# Designing a minibinder against a RES family NAD+ phosphorylase

The target is a RES family NAD+ phosphorylase from Catalimonadaceae.

Target sequence: MPFAYRITKSKYARDLSGTGAYLNGGRWNYPGTYMLYTASSVALATLETLAHIRKGITPKGFVLVTLYLPDREVPKLEDHLHLKEQWHKLPPYEAFTKEIGDTDIFKNHFFISVPSAVTLKDRNFLINPLHQDINSVRIVDTEPYDFDQRLL

Starting binder, 71 residues: MREEIEKKIKKYGVTEDDVRLLAEIARYMQRGKIPPVREPLPPNVRAFLEALAEYFGVDELEAADMLIELQ

Modelled complex:
């Protein structure tokens, strides 16, 4: 799987540090863990970004970042632990997924593949920015990204 | 902007060192580098950053970026 996608503000287009996740936490990490969230498709990246934007607010200043991931095995989270059937729902399951960022599954792998909470059959790739090989992840394109008006 | 940031610094009990840390995190991000900090932010500092982001209608990364100008 050579490509992964992020939609982010243009000033952060080159940022692969996972600092946003460190500051805020995310679905798969508590605050304090560096984790770089990517989507397996532009469509998924779009839906996930829109899920966090309030209706009636026009998103501006976004770019689509295309990442090339080195060709290597990407463990699926489900092969290492059991995901509860309703893991994607708000509490009580949110703590379960946030704990993943503190596990050896994430910490000992360069990438892991996880299901998307927005479209359950699609994949997100969680990249460990502290991994020794992080510089092999390459930004291969950055382009202005405008959301289709009908999606707003 | 500066006046409201200073109000929130006082409200959340955030120190000068805390503000400096957040600004340094933002500087690292602007350079595409991982900040050297590995421990989570103290809860009041994180709450301050969240409140700042909410007040100005930006994300927490952008809020931390605003703190560079206070340095």
């Amino acid at each position: 799987m050579p490509f992964a996608y992020r939609i982010t503000k243009s000033k952060y287009a080159r940022d692969l540090s996972g600092t946003g996740a460190y500051l805020n936490g995310g679905r798969w990490n508590y605050p304090g863990t560096y984790m770089l969230y990517t989507a397996s498709s532009v469509a998924l990246a779009t839906l996930e970004t829109l899920a966090h934007i309030r209706k009636g607010i026009t998103p501006k200043g976004f770019v689509l970042v295309t990442l090339y991931l080195p060709d290597r095995e990407v463990p699926k989270l489900e092969d290492h632990l059991h995901l509860k059937e309703q893991w994607h729902k708000l509490p009580p399951y949110e703590a379960f997924t946030k704990e993943i960022g503190d596990t050896d599954i994430f910490k000992n792998h360069f990438f892991i593949s996880v299901p998307s909470a927005v479209t359950l059959k699609d994949r997100n790739f969680l990249i460990n920015p502290l991994h020794q090989d992080i510089n092999s992840v390459r930004i291969v394109d950055t382009e202005p990204y405008d959301f289709d008006q009908r999606l707003l | 902007m500066r006046e409201e940031i200073e109000k929130k610094i006082k409200k959340y009990g955030v120190t000068e060192d805390d503000v400096r840390l957040l600004a340094e995190i933002a500087r690292y991000m602007q350079r595409g580098k991982i900040p050297p900090v590995r421990e989570p932010l103290p809860p009041n500092v994180r709450a301050f950053l969240e409140a700042l982001a909410e007040y100005f209608g930006v994300d927490e990364l952008e809020a931390a970026d605003m703190l560079i100008e206070l340095q």

The structures here are computational models, and the verdict on each mutation is also a computation, not a laboratory measurement.

## P35W

P35 sits in the binder's long loop, where its compact ring packs against the target's Y34. This variant swaps it for tryptophan, which is also nonpolar but much larger.

The variant scores far below the starting design, which remains the current lead. The model no longer places the binder confidently, so there are no new contacts to read. A likely reason is size: the indole may need more room than proline leaves beside Y34.

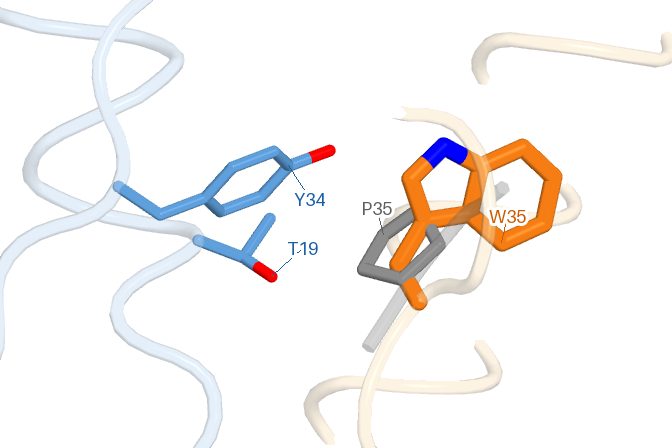
P35W in close-up, with the old side chain in gray, the new one in orange and the target's T19 and Y34 in blue. The close-ups each come from a single predicted structure, whose polar contacts are dashed; the text follows the consensus of the predictions, so the two can differ.

## G32D and E39Y

Both mutations are in the binder's loop. The binder's G32 only grazes the target's R14 and D15, while E39 uses its backbone to hydrogen-bond the target's Y22.

Together they are predicted to destabilize the complex severely, and the lead is unchanged. Again no trustworthy placement emerges. D32 brings a negative charge near the target's D15, which could repel it, but R14 is also close by and the two mutations can't be separated.

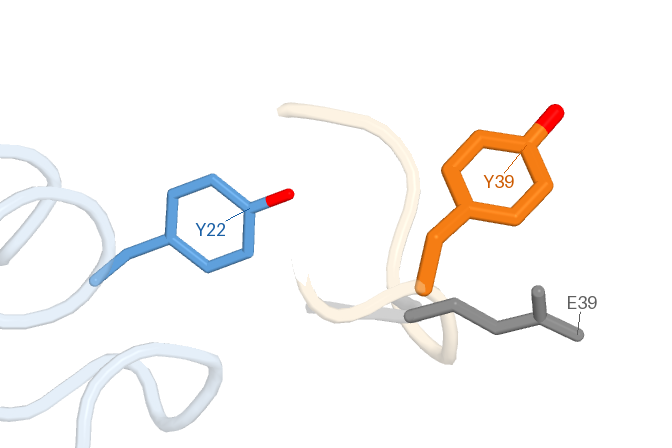
E39Y in close-up, with the variant laid onto the earlier design's pose and the target's Y22 drawn.

## M29T

M29 is on the binder's second helix, where its long, flexible side chain packs on the target's Y12, D15 and T19. Threonine is shorter and carries a hydroxyl.

This variant comes out far ahead in the prediction and becomes the current lead. T29 still packs on D15 and T19, gives up Y12, and gains a hydrogen bond to T19. Elsewhere, the binder's D65 now hydrogen-bonds Y12. The likely reason is polarity: a small hydroxyl side chain suits D15 and T19 better than a greasy one.

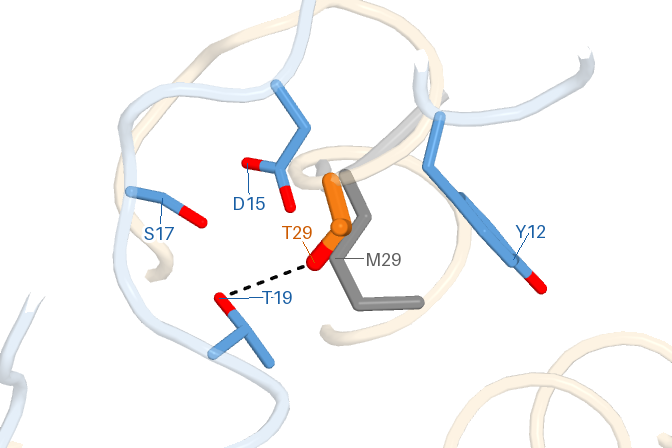
M29T in close-up, with the target's Y12, D15, S17 and T19.

## D65N

D65, on the binder's last helix, forms a salt bridge with the target's K11 and a hydrogen bond to Y12. Asparagine is nearly the same size but has no charge.

The variant is expected to be a weaker binder than the current lead, so D65 stays. N65 keeps the hydrogen bond to Y12 but loses the salt bridge. With size almost constant, the missing negative charge opposite K11 is the probable cause.

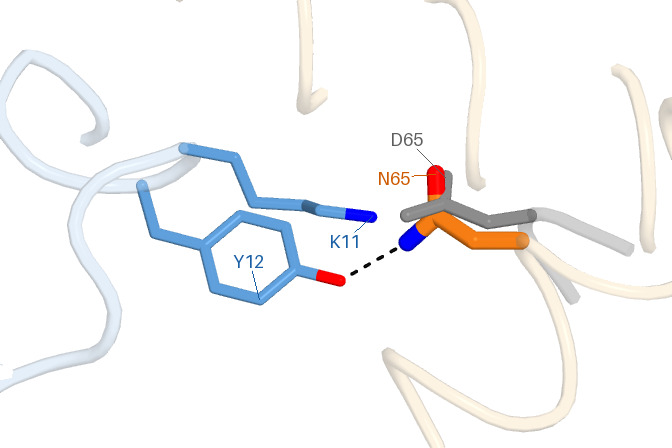
D65N in close-up, with the target's K11 and Y12.

## P40Y

The loop residue P40 packs on the target's G32. Tyrosine replaces its small ring with a long aromatic side chain.

Computed to be strongly unfavorable, this mutation is dropped. The model finds no reliable placement for the variant. Bulk is the simplest explanation, since a tyrosine may not fit where proline rests on a glycine.

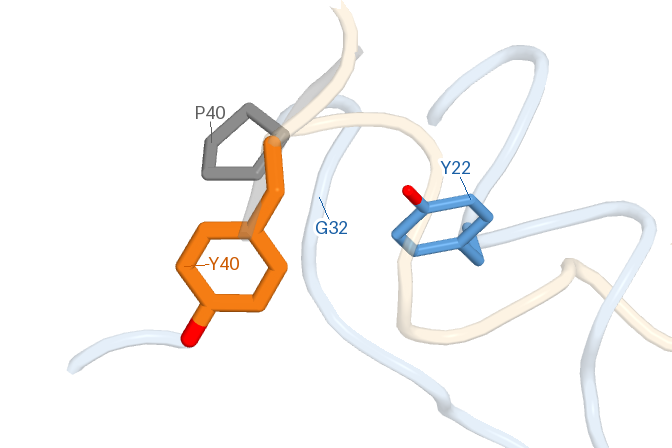
P40Y in close-up, with the variant laid onto the earlier design's pose and the target's Y22 and G32 drawn.

## R38K, E60A and E62I

R38, in the loop, packs on the target's L130. On the last helix, E60 packs on N24, and E62 packs on Y12 while forming a salt bridge with K9.

The triple variant scores far below the current lead, which carries on unchanged. K38 merely brushes G32, Y34 and L130. A60 reaches L23 as well as N24, and I62 packs on K9 and Y12 without the salt bridge. The binder's T29 and Q30 both pick up packing on Y12, and Q30 also packs on K11. Losing the negative charge opposite K9 probably hurts, though the three mutations can't be ranked.

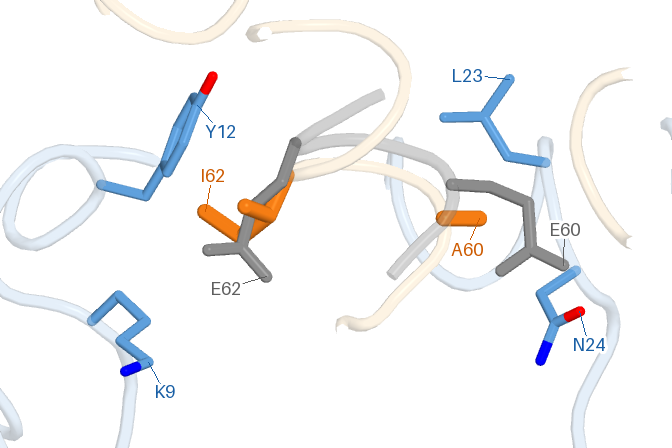
E60A and E62I in close-up, with the target's K9, Y12, L23 and N24.

## Q30E and K33L

Q30, on the second helix, lightly touches the target's K11. K33, at the start of the loop, lightly touches S17. One mutation adds a negative charge and the other removes a positive one.

This pair is predicted to destabilize the complex by a wide margin, and the lead holds. E30 does what its charge suggests, packing on K11 and forming a salt bridge with it, while L33 still only skims S17. But the whole binder shifts: L41 loses its packing on Y22, and D65 loses its hydrogen bond to Y12. One new salt bridge apparently doesn't pay for that, and which mutation causes the shift is unclear.

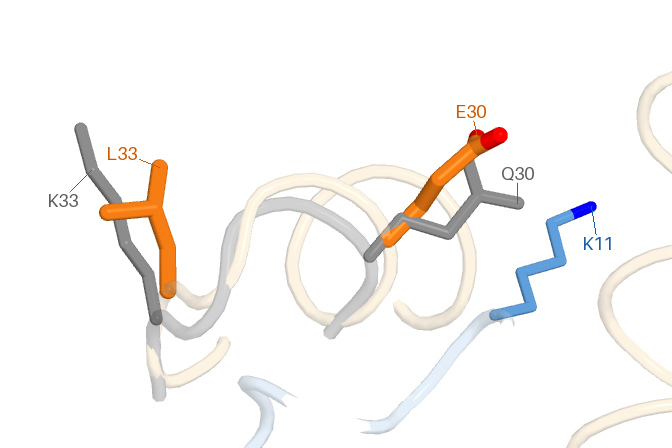
Q30E and K33L in close-up, with the target's K11.

## K33D

Here K33 changes alone, from a positive side chain to a negative one. In the current lead it has just that slight contact with the target's S17.

The variant falls far behind in the prediction, so lysine is kept. D33 touches S17 as lightly as before. L61 gains a backbone hydrogen bond to Y12 and packing on T19, but the binder's I34 loses the target's Y34, and V37 loses Y22. The direct contacts at position 33 don't explain so large a drop; loss of the positive charge is a possible factor.

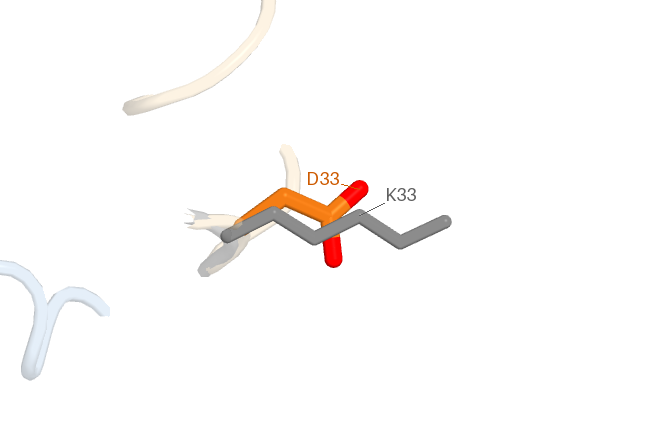
K33D in close-up, with no target residue near enough to be drawn.

## I25V, P35E and P40A

I25, on the second helix, lies lightly against the target's T19 and Y22. P35 packs on Y34, and P40 on G32. The mutations trim I25, put a charge at 35 and shrink 40.

The combination is computed to be far less favorable than the current lead, and none of it is carried forward. Confidence in the binder's placement is lost. A charged glutamate is a poor match for the face of Y34 that proline covers, which may contribute, but the result belongs to all three.

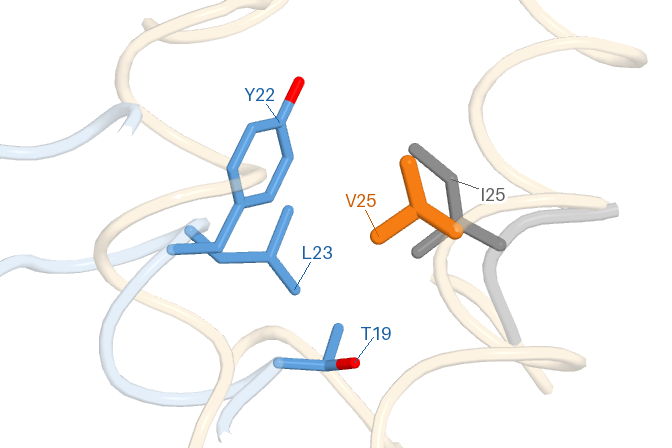
I25V in close-up, with the variant laid onto the earlier design's pose and the target's T19, Y22 and L23 drawn.

## Q30L, I34T and V37Y

Q30 grazes the target's K11. The binder's I34 packs on S17, Y34, P129 and L130. V37 packs on Y22, and its backbone hydrogen-bonds Y34.

This variant scores about level with the current lead, which is retained. L30 now packs on Y12. T34 keeps Y34 and L130 but gives up S17 and P129. Y37 keeps the backbone hydrogen bond and loses Y22. P40, L41 and D65 also lose contacts, with G32, Y22 and Y12 respectively. Gains and losses may simply offset each other.

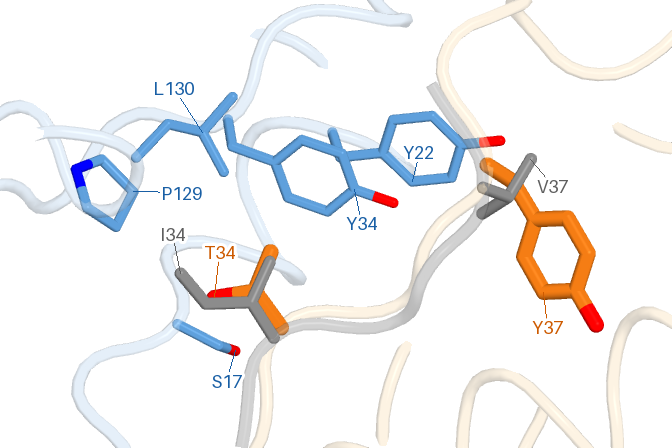
I34T and V37Y in close-up, with the target's S17, Y22, Y34, P129 and L130.

## T29A and L61D

T29 packs on the target's D15 and T19 and hydrogen-bonds T19. L61, on the last helix, packs on Y12 and L23.

The double variant is expected to be a weaker binder, and the lead stands. A29 packs only on T19, and D61 just grazes Y12, G20, L23 and N24. There are compensations: I25 packs on L23, the R46 side chain hydrogen-bonds the backbone of L23, and the E60 backbone hydrogen-bonds N24. Against that, V37 loses Y22 and L49 loses L23. An acid in a nonpolar spot is the likelier problem, though this pair alone can't prove it.

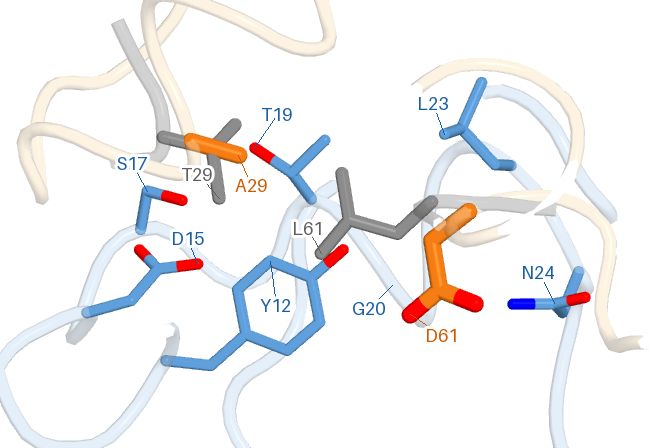
L61D and T29A in close-up, with the target's Y12, D15, S17, T19, G20, L23 and N24.

## T29A and E60W

T29A returns with a different partner. T29 has the same contacts with D15 and T19 as before, and E60 packs on the target's N24. Tryptophan replaces that acid with a broad aromatic surface.

The pair is predicted to stabilize the complex and becomes the current lead, now carrying A29 and W60. A29 packs on Y12 and T19. W60 packs on L23 and N24 and hydrogen-bonds N24, while Q30 now packs on K11 and Y12. Tryptophan's nonpolar surface suits L23, a plausible source of the gain, but neither mutation is tested alone.

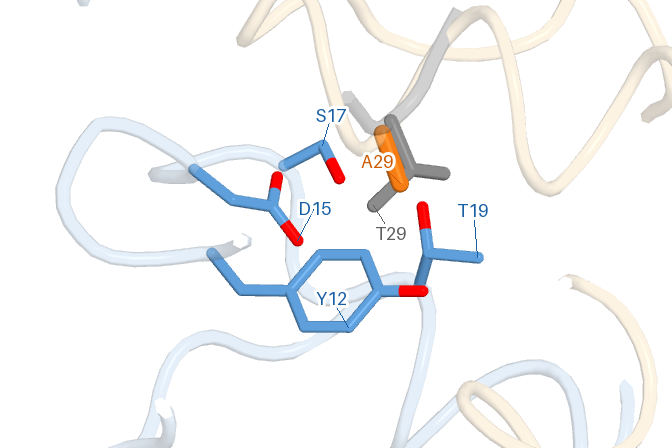
T29A in close-up, with the target's Y12, D15, S17 and T19.

## I34V

The binder's I34 packs on the target's S17, Y34, P129 and L130. Valine is the same kind of side chain, one carbon smaller.

There is essentially no predicted difference, so the current lead keeps isoleucine. V34 holds all four contacts, although A29 and Q30 lose their packing on Y12. The close match in size and polarity probably explains the tie.

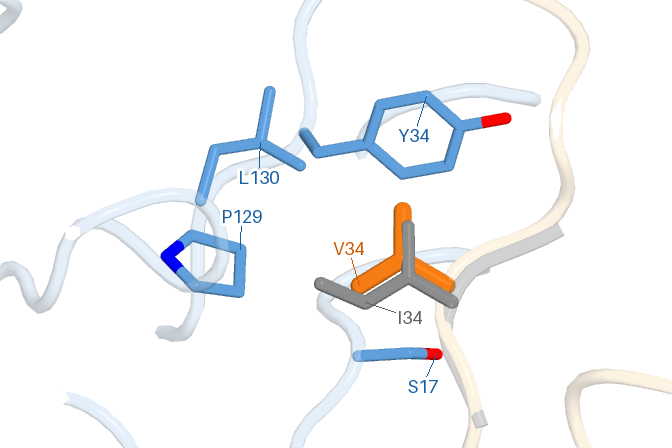
I34V in close-up, with the target's S17, Y34, P129 and L130.

## L52M

L52 is on the third helix and has no lasting contact with the target. Methionine is also nonpolar, but more flexible.

The prediction again puts variant and lead roughly even, and L52 remains. M52 doesn't reach the target either. R38 loses L130, L49 loses L23, and W60 loses its hydrogen bond to N24, yet the score barely registers it. The contacts don't explain why.

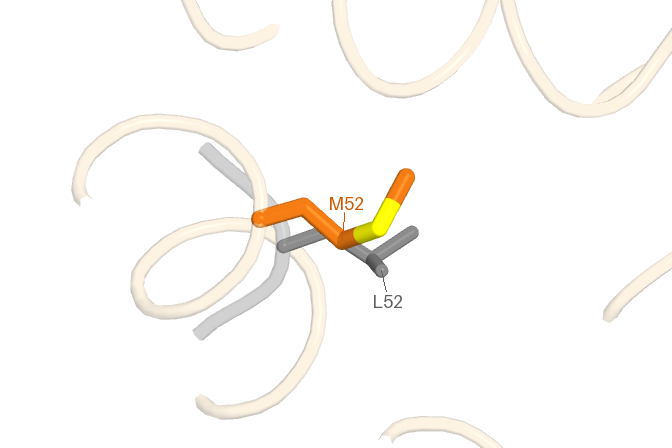
L52M in close-up, with no target residue near enough to be drawn.

## I25V and I34Y

I25 lightly touches the target's T19, Y22 and L23, and the binder's I34 makes its usual four contacts. This variant trims the first and puts a large aromatic ring at the second.

It is computed to be much less favorable than the current lead, and both mutations are discarded. V25 packs on Y22 and L23, but the binder's Y34 has no stable contact with the target, and R38 loses L130. Tyrosine is probably too large for the place isoleucine fills, though I25V may also play a part.

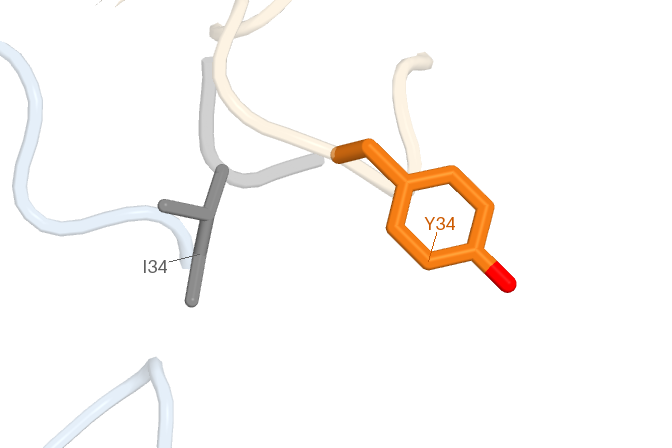
I34Y in close-up, with the old binder laid onto the new pose and no target residue near enough to be drawn.

## L49G

L49, on the third helix, packs on the target's L23. Glycine takes the side chain away entirely.

The complex is predicted to be strongly destabilized, so leucine stays. G49 has no steady contact with the target. I25 moves onto L23, but W60 loses its hydrogen bond to N24. The lost nonpolar contact with L23 is the likely reason, and I25 doesn't appear to make up for it.

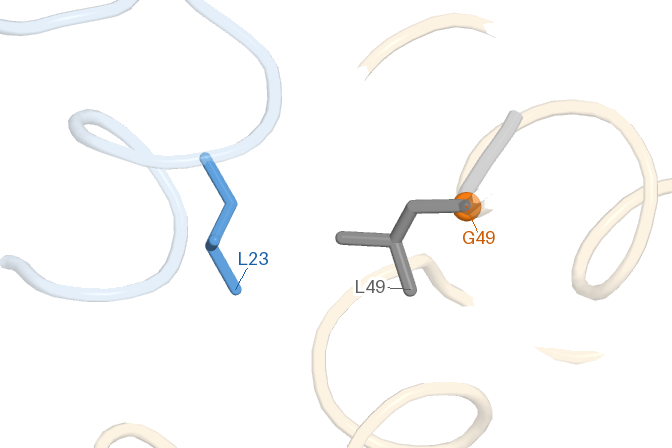
L49G in close-up, with the target's L23.

## R38Q and E39Q

R38 packs on the target's L130, and the neighboring E39 hydrogen-bonds Y22 through its backbone. Both become glutamine, which removes one positive and one negative charge.

This variant ranks behind the current lead in the prediction, and neither mutation is kept. Q38 only skims G32 and loses L130. Q39 keeps its bond to Y22, as a backbone interaction can when the side chain changes. I25 gains packing on L23. The shorter side chain at 38 may be the weak point, but the pair isn't separated.

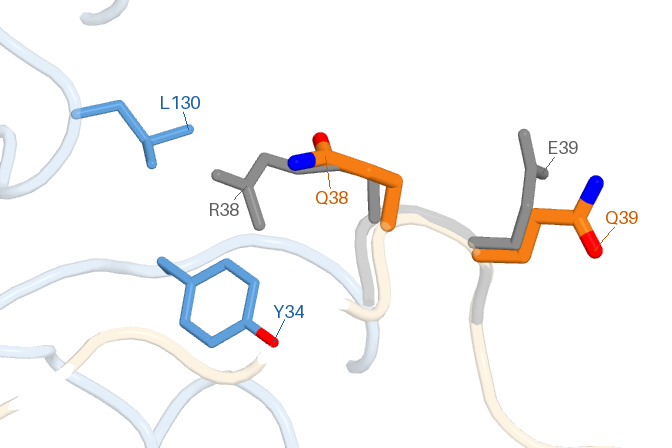
R38Q and E39Q in close-up, with the target's Y34 and L130.

## Q30L, I34V and V37Y

In the current lead, Q30 packs on the target's K11 and Y12. The binder's I34 packs on S17, Y34, P129 and L130, while V37 packs on Y22 and makes a backbone hydrogen bond to Y34.

The triple variant comes out ahead in the prediction and replaces the lead. L30 and V34 keep every contact of the residues they replace. Y37 keeps its backbone bond but not Y22. P40 gains P31, while A29 loses Y12, L41 loses Y22 and W60 loses its hydrogen bond to N24. Since I34V alone made no difference, the gain probably involves Q30L, V37Y or the combination; a nonpolar L30 against Y12 is one plausible contributor.

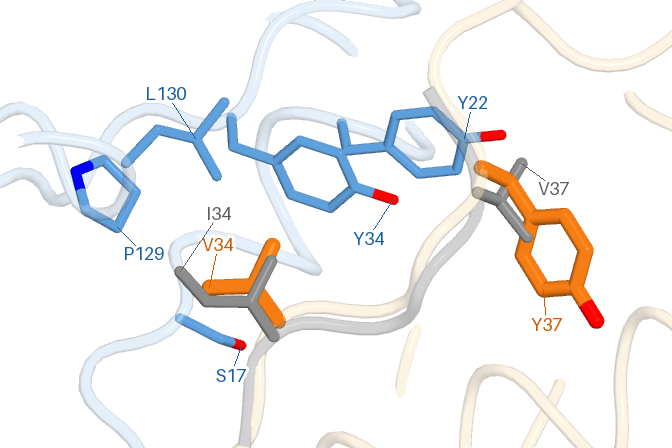
I34V and V37Y in close-up, with the target's S17, Y22, Y34, P129 and L130.

## The best design

The last variant is the best overall, and is predicted to be far better than the starting design. It carries M29A, Q30L, I34V, V37Y and E60W.

Final binder: MREEIEKKIKKYGVTEDDVRLLAEIARYALRGKVPPYREPLPPNVRAFLEALAEYFGVDWLEAADMLIELQ

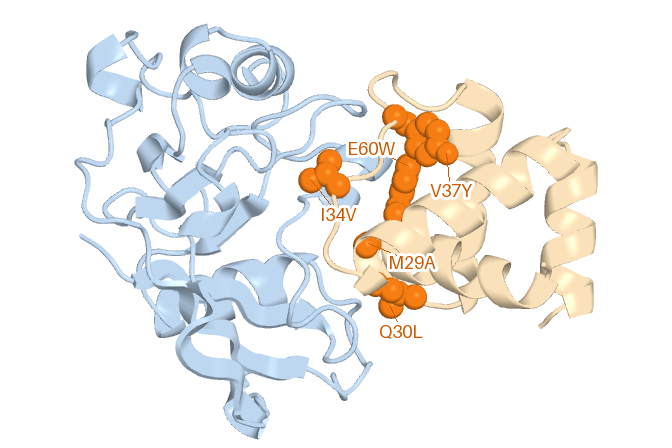
The whole final complex, with the target in pale blue, the binder in pale orange and the side chains that differ from the start as orange spheres.

## What this target wants from a binder

The predictions favor a nonpolar patch flanked by acids. L49 and L61 both pack on the target's L23. Removing the side chain at 49 is costly, and an acid at 61 appears in a weaker pair. Tryptophan at 60 adds to this patch and is part of a successful pair.

Around it, the target's lysines call for negative charge. D65 facing K11 is the clearest case, because losing only the charge lowers the prediction. E62 facing K9 follows the same logic, with less certainty. More charge is not automatically better: E30 also pairs with K11, yet its variant fails alongside K33L.

On the second helix, position 29 favors a small side chain. Threonine clearly beats methionine, and alanine works alongside W60. Leucine at 30 appears in both a level variant and an improved one.

In the loop, position 34 wants a compact aliphatic side chain. Isoleucine and valine are equivalent, threonine is tolerated in company, and tyrosine appears in a poor pair. Prolines at 35 and 40 are best left alone, since a large aromatic at either one is predicted to be very damaging. K33 should keep its positive charge, even though its contacts don't show why. Arginine at 38 looks preferable to lysine or glutamine, but both were tested only in combinations. Positions 37 and 39 bond through their backbones, so a new side chain can leave those bonds intact, but that alone doesn't make a mutation safe.